# Editing a nanobody against RsfS

The target is RsfS, a bacterial ribosomal silencing factor. Its binding site combines aromatic and aliphatic side chains with a few charged ones.

Target sequence: MDYGQERAISAAQAAARKKALDIVVLDLKGIFPVADYFVICSGRSTAQLAAIVREVEDELKKSSDGSYRREGSPESGWILLDNGDVVIHIFSEEARKFYDIEHLWGDGRAILVNS

Starting nanobody: QVQLVESGGGLVQPGGSLRLSCVASGFSRLSGYFTFVGWFRQAPGKEREGLSRILGFLGRRTSYSDSVKGRFTISRDNAKNTVYLQMNSLKPEDTAVYYCARTKLPSGPNVPYDYWGQGTQVTVSS

The predicted pose of the binder on its target:
């Protein structure tokens, strides 16, 4: 397991601690030019989205190289946390369905659907 | 700072074609993939009209207004951070200043456009 995959799994576990829905880790190495991993999950309310975001941000801060950029907001229904090689997407259920970014490279890229 | 610059306007005869470019700078490396870029136009004395939009991600999720559908095509080149509007079968009523605009990270299809270019003039006349 490489360092980027470890960070992606840690972020997914942080999201799970706040009961994020349908947590998926996508391995995009060699396919997407600007990131190696996506972590994608959902929340049912703006309050839950905010809690998920805060927990994932706290997890990212535990690494000395864990700098990140945040875009979007719980109110917009899409929060993106850019940790360089790992990008975390936290969606409302409606926004996730609309954008459907997890299926852009087919369904065979998931590495952590139920593990 | 965030900047959008349109180019490619000019004078063209009816039935002709033009290709507009919208070059963006000052955005994060990921925002070009996950924000909408739209083309708009405004003729003198008229309200601004939305023409087309594209989600930056691999050129997907395109839409067009009825007034330009079938004649205009939006596309992008991610390596150049550029969005294009190919305008074919131009008519005198297409004469306007054309603007590109970009959203912040949106929550759905009806998101506001927060960043605007300065515009490029398109004139269709014989």

Numbering runs sequentially along each chain, without an antibody scheme. On the target, strands supply F38, E71, W78, L80 and D82, helices supply F98, Y99, I101 and L104, and loops add F32, V34, G84 and W105. All structures and outcomes here are computed, not measured.

Each candidate is made from the best design so far, called the incumbent. Edits always name binder residues.

## S28T

Q: What does adding a methyl group through S28T do in CDR1?

A: Predicted affinity falls. Binder S28 only grazes target R69 and E71. The threonine variant cannot be placed reliably on the target, so contacts offer no explanation. The starting design remains the incumbent.

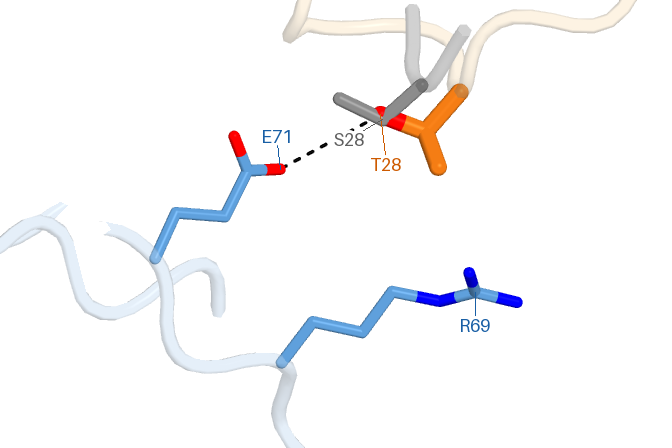
S28T beside target R69 and E71, with the old side chain gray, the new one orange and target residues blue. Here and below, any dashes link polar atoms that lie close in one sampled model; a bond that most other predictions lack is treated as absent in the text.

## F57Y + R61S + L105V

Q: How do F57Y + R61S in CDR2 fare together with L105V in CDR3?

A: Predicted affinity is about unchanged. Binder F57 rests against target F32, L104 and W105, whereas Y57 finds no lasting partner. S61 loses the arginine's faint contact with target F98, Y99 and D100. The shorter V105 keeps target E71 and G72 but gives up W78 and I79. The contacts do not explain why these losses cost so little, and none of the edits is kept.

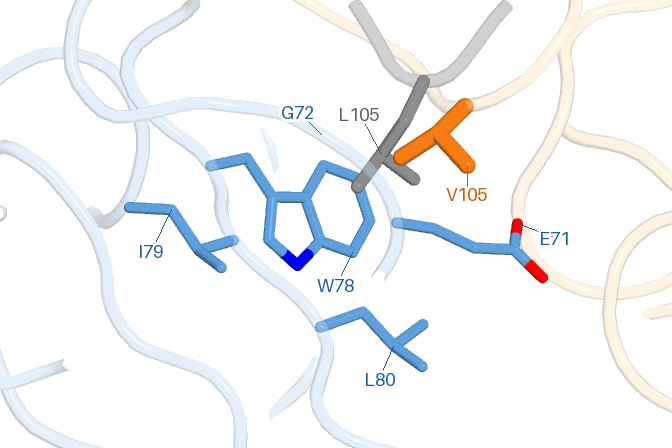
L105V with target E71, G72, W78, I79 and L80.

## R61F

Q: What happens when R61F trades a CDR2 charge for an aromatic ring?

A: The candidate is predicted to bind more tightly. Where arginine merely brushes target F98, Y99 and D100, phenylalanine settles against F98 and Y99. A nonpolar ring probably suits this aromatic pair better than a flexible, charged chain. Although binder F34 loses contact with target I101, R61F is carried forward.

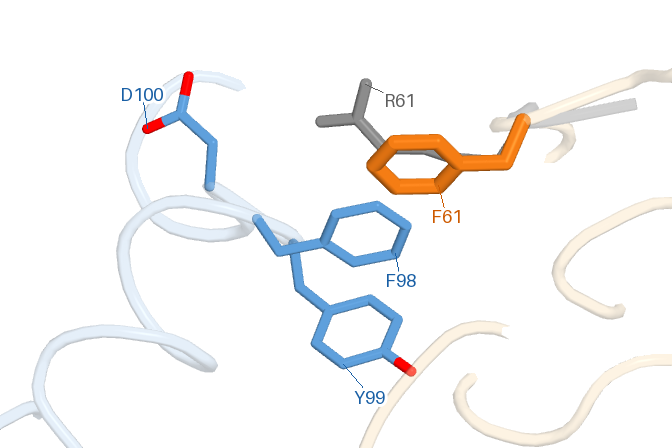
R61F with target F98, Y99 and D100.

## F61G

Q: How does the design respond when F61G removes that side chain?

A: It is predicted to bind more weakly. Glycine hardly reaches target F98 and Y99, which supports the idea that the ring's packing matters. Binder L30 also loses target F32, and binder P109 loses target F98. The incumbent keeps F61.

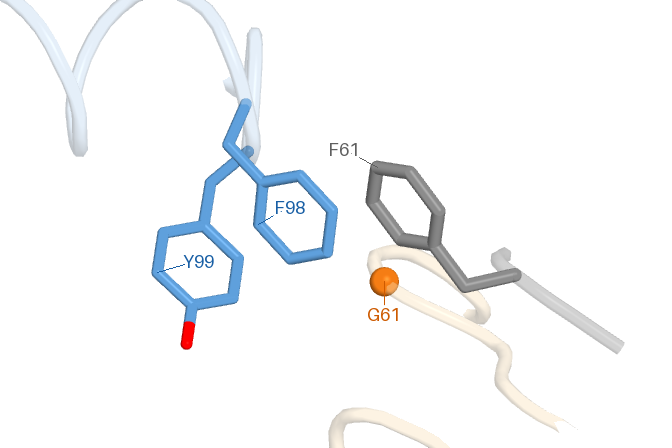
F61G with target F98 and Y99.

## V37T

Q: What follows from V37T, which puts a polar residue of similar shape into CDR1?

A: Predicted affinity rises. Neither residue makes a stable contact with the target, so direct contacts do not explain the gain. Elsewhere, binder F57 picks up target L104, binder L30 leaves target F32, and binder R60 loses both target L104 and a hydrogen bond to the target D100 backbone. The effect may be indirect, through how the loops sit. V37T joins R61F in the incumbent.

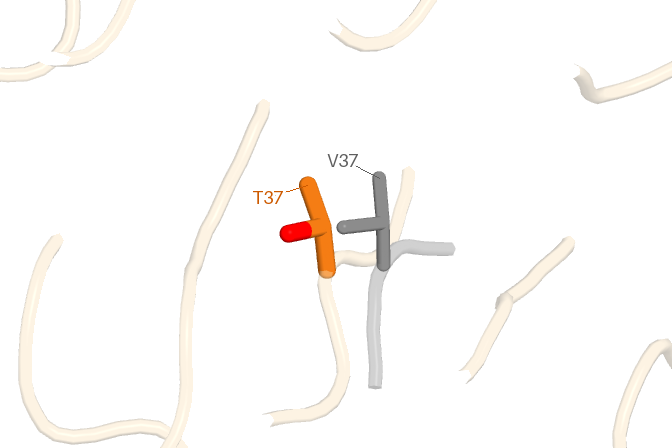
V37T, with no target residue near enough to draw.

## S28Y + Y33V + S107L

Q: What is the effect of S28Y + Y33V in CDR1, combined with S107L in CDR3?

A: Predicted affinity falls. Binder Y28 lies against target R69, E71 and D82 and hydrogen bonds to D82. Binder L107 reaches target W78 and Y99, where serine only skimmed Y99, and the binder G108 backbone gains a hydrogen bond to Y99.

On the other hand, binder V33 keeps target F32 but loses the tyrosine's contact with V34. Packing of binder R29 on target G84 and binder L105 on target L80 also disappears. These losses may outweigh the gains, but no single edit can be blamed. All three are dropped.

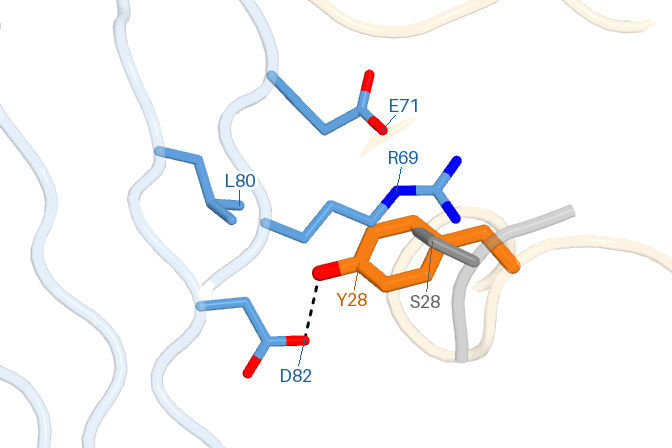
S28Y with target R69, E71, L80 and D82.

## R29I

Q: What does R29I do by making this CDR1 position hydrophobic?

A: The candidate is predicted to bind much more weakly. Binder R29 forms a salt bridge with target D82 and hydrogen bonds to the backbone of target V34 and G84. Isoleucine touches V34 but has neither the charge nor the side-chain donors for those bonds. The arginine appears to be a polar anchor, and it stays.

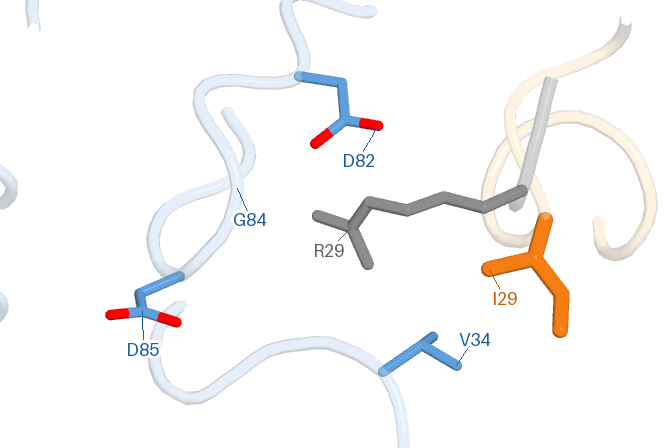
R29I with target V34, D82, G84 and D85.

## F61S

Q: How does F61S, with its small polar side chain, fare in CDR2?

A: Predicted affinity falls. Serine has no persistent contact with the target, so the packing against F98 and Y99 is gone. Arginine, glycine and serine all trail phenylalanine here, suggesting that this patch rewards a broad nonpolar face. The incumbent stands.

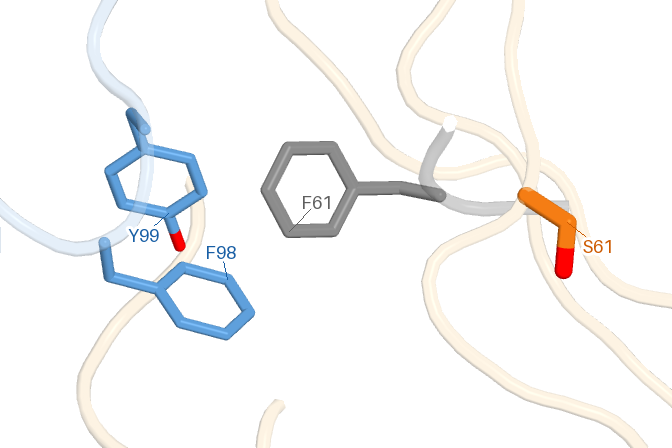
F61S with target F98 and Y99.

## L55R

Q: What happens when L55R brings a positive charge into CDR2?

A: Predicted affinity falls sharply. Like leucine, arginine lies against target Y99, and it even adds a hydrogen bond to that residue's backbone. Binder R29 loses its packing on target G84, but the contacts alone do not explain so large a drop. Plausibly, burying a charge among hydrophobic residues costs more than the bond returns. The edit is discarded.

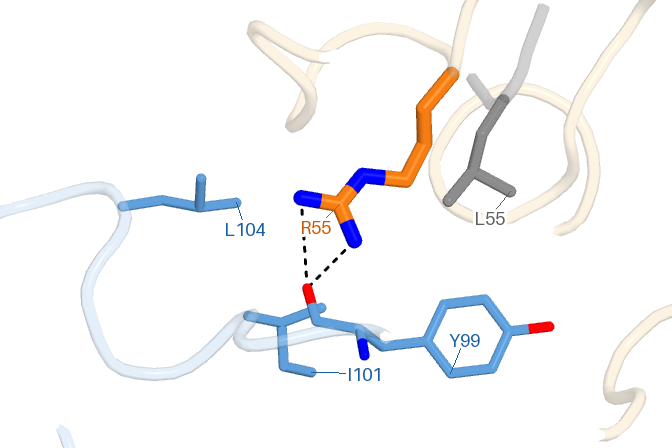
L55R with target Y99, I101 and L104.

## R29L + L105V + S107Y

Q: What results from R29L in CDR1 alongside L105V + S107Y in CDR3?

A: The design is predicted to bind far more weakly. No dependable pose emerges, so its new contacts are unknown. In the incumbent, binder L105 meets target E71 and L80, and binder S107 skims target Y99. Losing the binder R29 salt bridge to target D82 is a likely contributor, given R29I, though the edits are not separated here. None is kept.

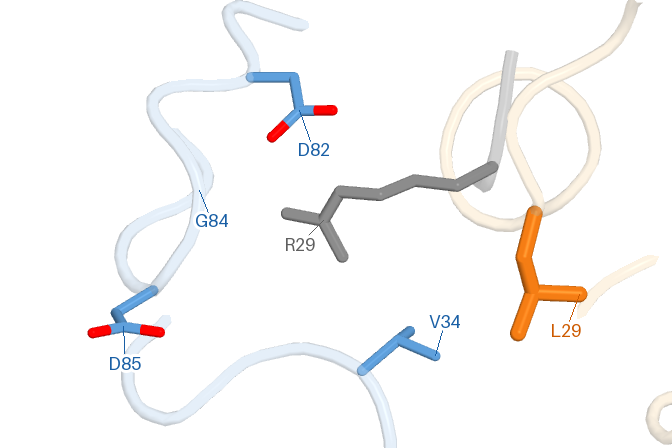
R29L, laid onto the earlier design's pose, with target V34, D82, G84 and D85.

## L55F + L58Y + S107T

Q: How do the CDR2 aromatics of L55F + L58Y fare with S107T in CDR3?

A: This candidate is predicted to bind more tightly. Binder F55 keeps the leucine's contact with target Y99 and adds W78. Binder Y58 likewise keeps target L104 and adds W105. Binder T107 sits against target Y99, which serine only brushed. Elsewhere, binder R29 gains packing on target V34 as binder L30 loses it, and binder F34 regains target I101.

The larger rings may span gaps to the target's tryptophans that leucine leaves open, though this candidate alone cannot divide the credit. All three edits enter the incumbent.

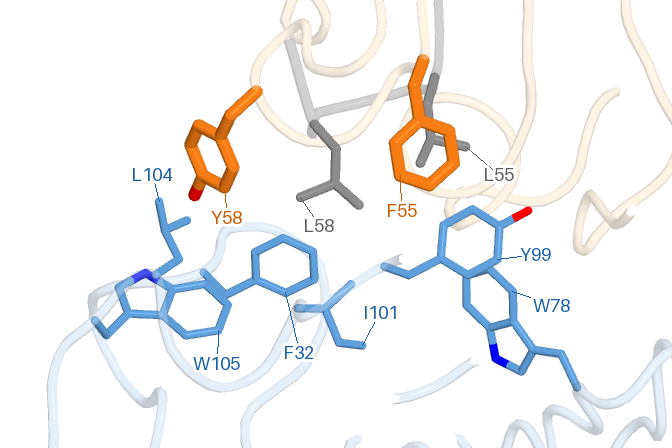
L58Y + L55F with target residues including W78, Y99, L104 and W105.

## F34L + F55M + P109D

Q: What does F34L + F55M + P109D, an edit in each CDR, do?

A: Predicted affinity falls steeply, and the binder's placement becomes uncertain. In the incumbent, binder F34 nestles among target F38, W78, H89 and I101, binder F55 meets target W78 and Y99, and binder P109 grazes target S76. Removing both rings around W78 could undermine the hydrophobic center, while replacing proline could loosen CDR3. These possibilities cannot be told apart, and the incumbent is unchanged.

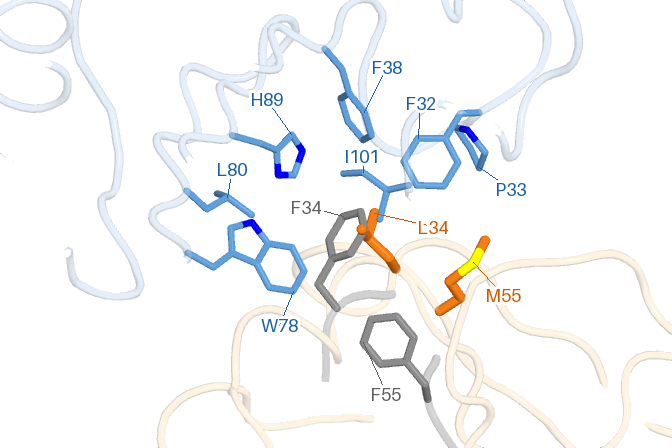
F34L + F55M with target residues including F38, W78, H89 and I101.

## F55T

Q: What is the effect of F55T alone in CDR2?

A: The nanobody is predicted to bind much more weakly. Threonine loses the ring's hold on target W78 and Y99. A new hydrogen bond from binder S28 to target E71 and renewed contact between binder L30 and target V34 do not compensate. Together with L55R, this suggests that the position needs both bulk and nonpolar character. F55 is retained.

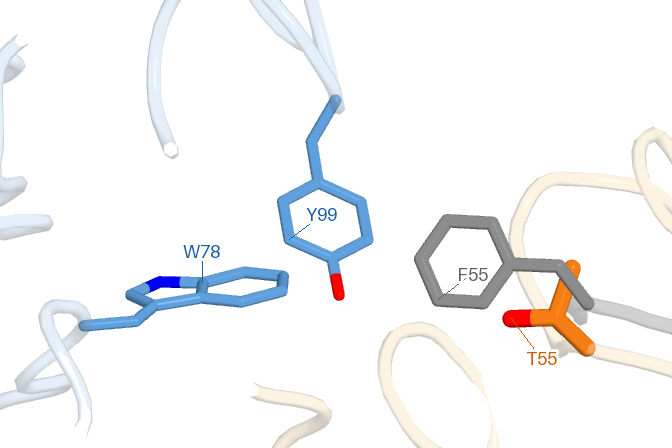
F55T with target W78 and Y99.

## R60G

Q: What happens when R60G replaces a CDR2 arginine with glycine?

A: Predicted affinity falls. Binder R60 hydrogen bonds to the backbone of target Y99, while glycine makes no lasting contact. Binder F34 also slips from target I101. The missing bond, and perhaps a more flexible loop, could account for the decline. R60 stays.

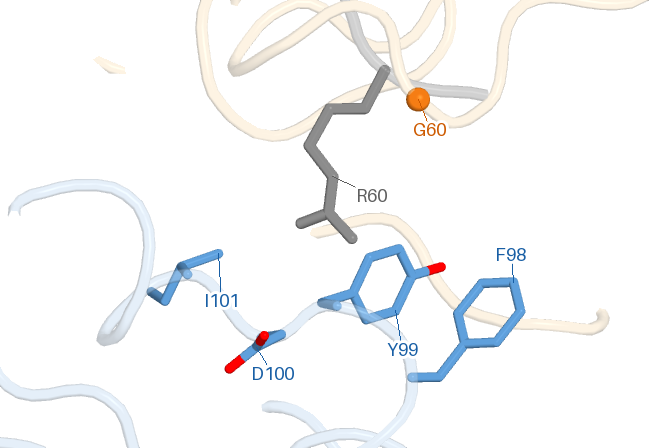
R60G with target F98, Y99, D100 and I101.

## R29Y + L30F + L105N

Q: How do R29Y + L30F in CDR1 fare with L105N in CDR3?

A: The result is predicted to bind far more weakly, with no trustworthy pose to inspect. Tyrosine cannot reproduce the salt bridge from binder R29 to target D82. Phenylalanine may crowd the place where binder L30 meets target L80, D82 and V87, and asparagine changes the binder residue resting on target E71. The loss fits the other R29 replacements without isolating a cause, and the edits are set aside.

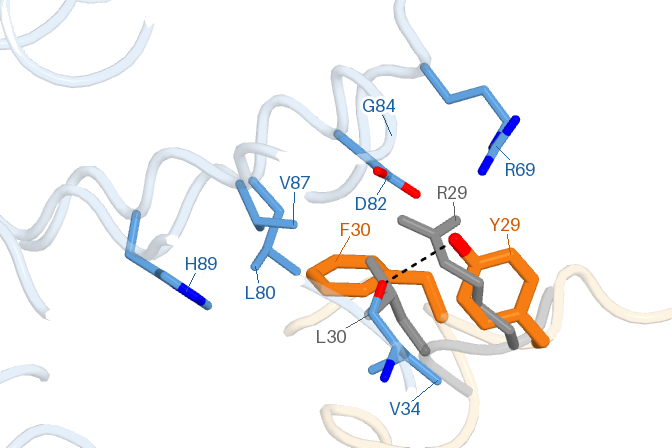
L30F + R29Y with target residues including V34, L80, D82, G84 and V87.

## Y58L

Q: What does Y58L do by restoring the original CDR2 leucine?

A: Predicted affinity falls. Leucine still touches target L104 but no longer reaches W105. Binder R29, L30 and F34 also lose packing on target V34, L80 and I101, respectively, although binder S28 and L30 gain other contacts. This reversal isolates a contribution from Y58, probably through its ring meeting the tryptophan. The tyrosine is kept.

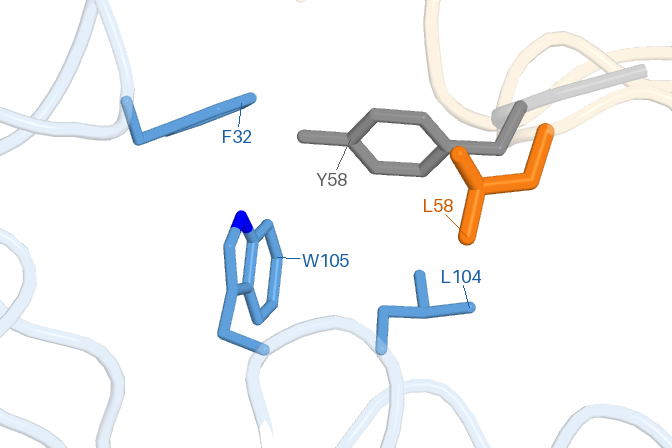
Y58L with target F32, L104 and W105.

## The final design: V37T + L55F + L58Y + R61F + S107T

The best design carries these five edits. It is predicted to bind much more tightly than the start, and its interface is modelled with confidence.

Final sequence: QVQLVESGGGLVQPGGSLRLSCVASGFSRLSGYFTFTGWFRQAPGKEREGLSRIFGFYGRFTSYSDSVKGRFTISRDNAKNTVYLQMNSLKPEDTAVYYCARTKLPTGPNVPYDYWGQGTQVTVSS

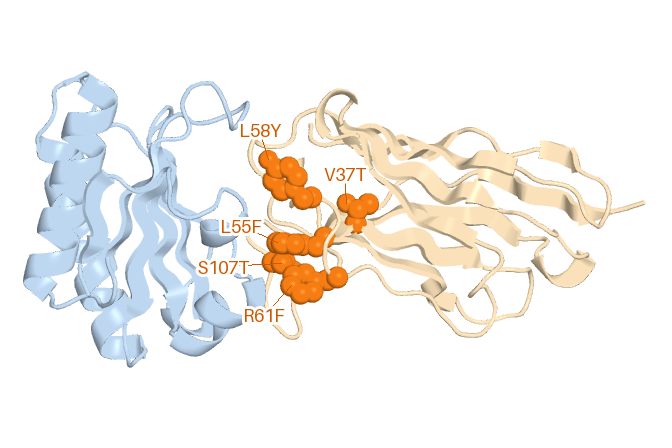
The final complex, with the target pale blue, the binder pale orange and side chains that differ from the start as orange spheres.

## What RsfS wants from a binder

In CDR1, the predictions favor arginine at binder position 29, pairing with target D82 and bonding to the backbone of V34 and G84. Nearby, binder L30, Y33 and F34 cover largely hydrophobic surface, although none is tested alone. Threonine is favored over valine at binder position 37, apparently indirectly.

In CDR2, they favor aromatic side chains: binder F55 against target W78 and Y99, binder Y58 against target L104 and W105, and binder F61 against target F98 and Y99. Binder R60 adds a useful hydrogen bond to the target backbone. Binder F57 and the CDR3 residues L105, P106 and T107 complete the interface, with less certain individual importance.

The predictions argue against replacing binder R29, putting a charged or small polar residue at position 55, or shrinking positions 58, 60 and 61. They favor keeping the polar anchor and extending aromatic packing, while an extra hydrogen bond does not by itself ensure higher predicted affinity.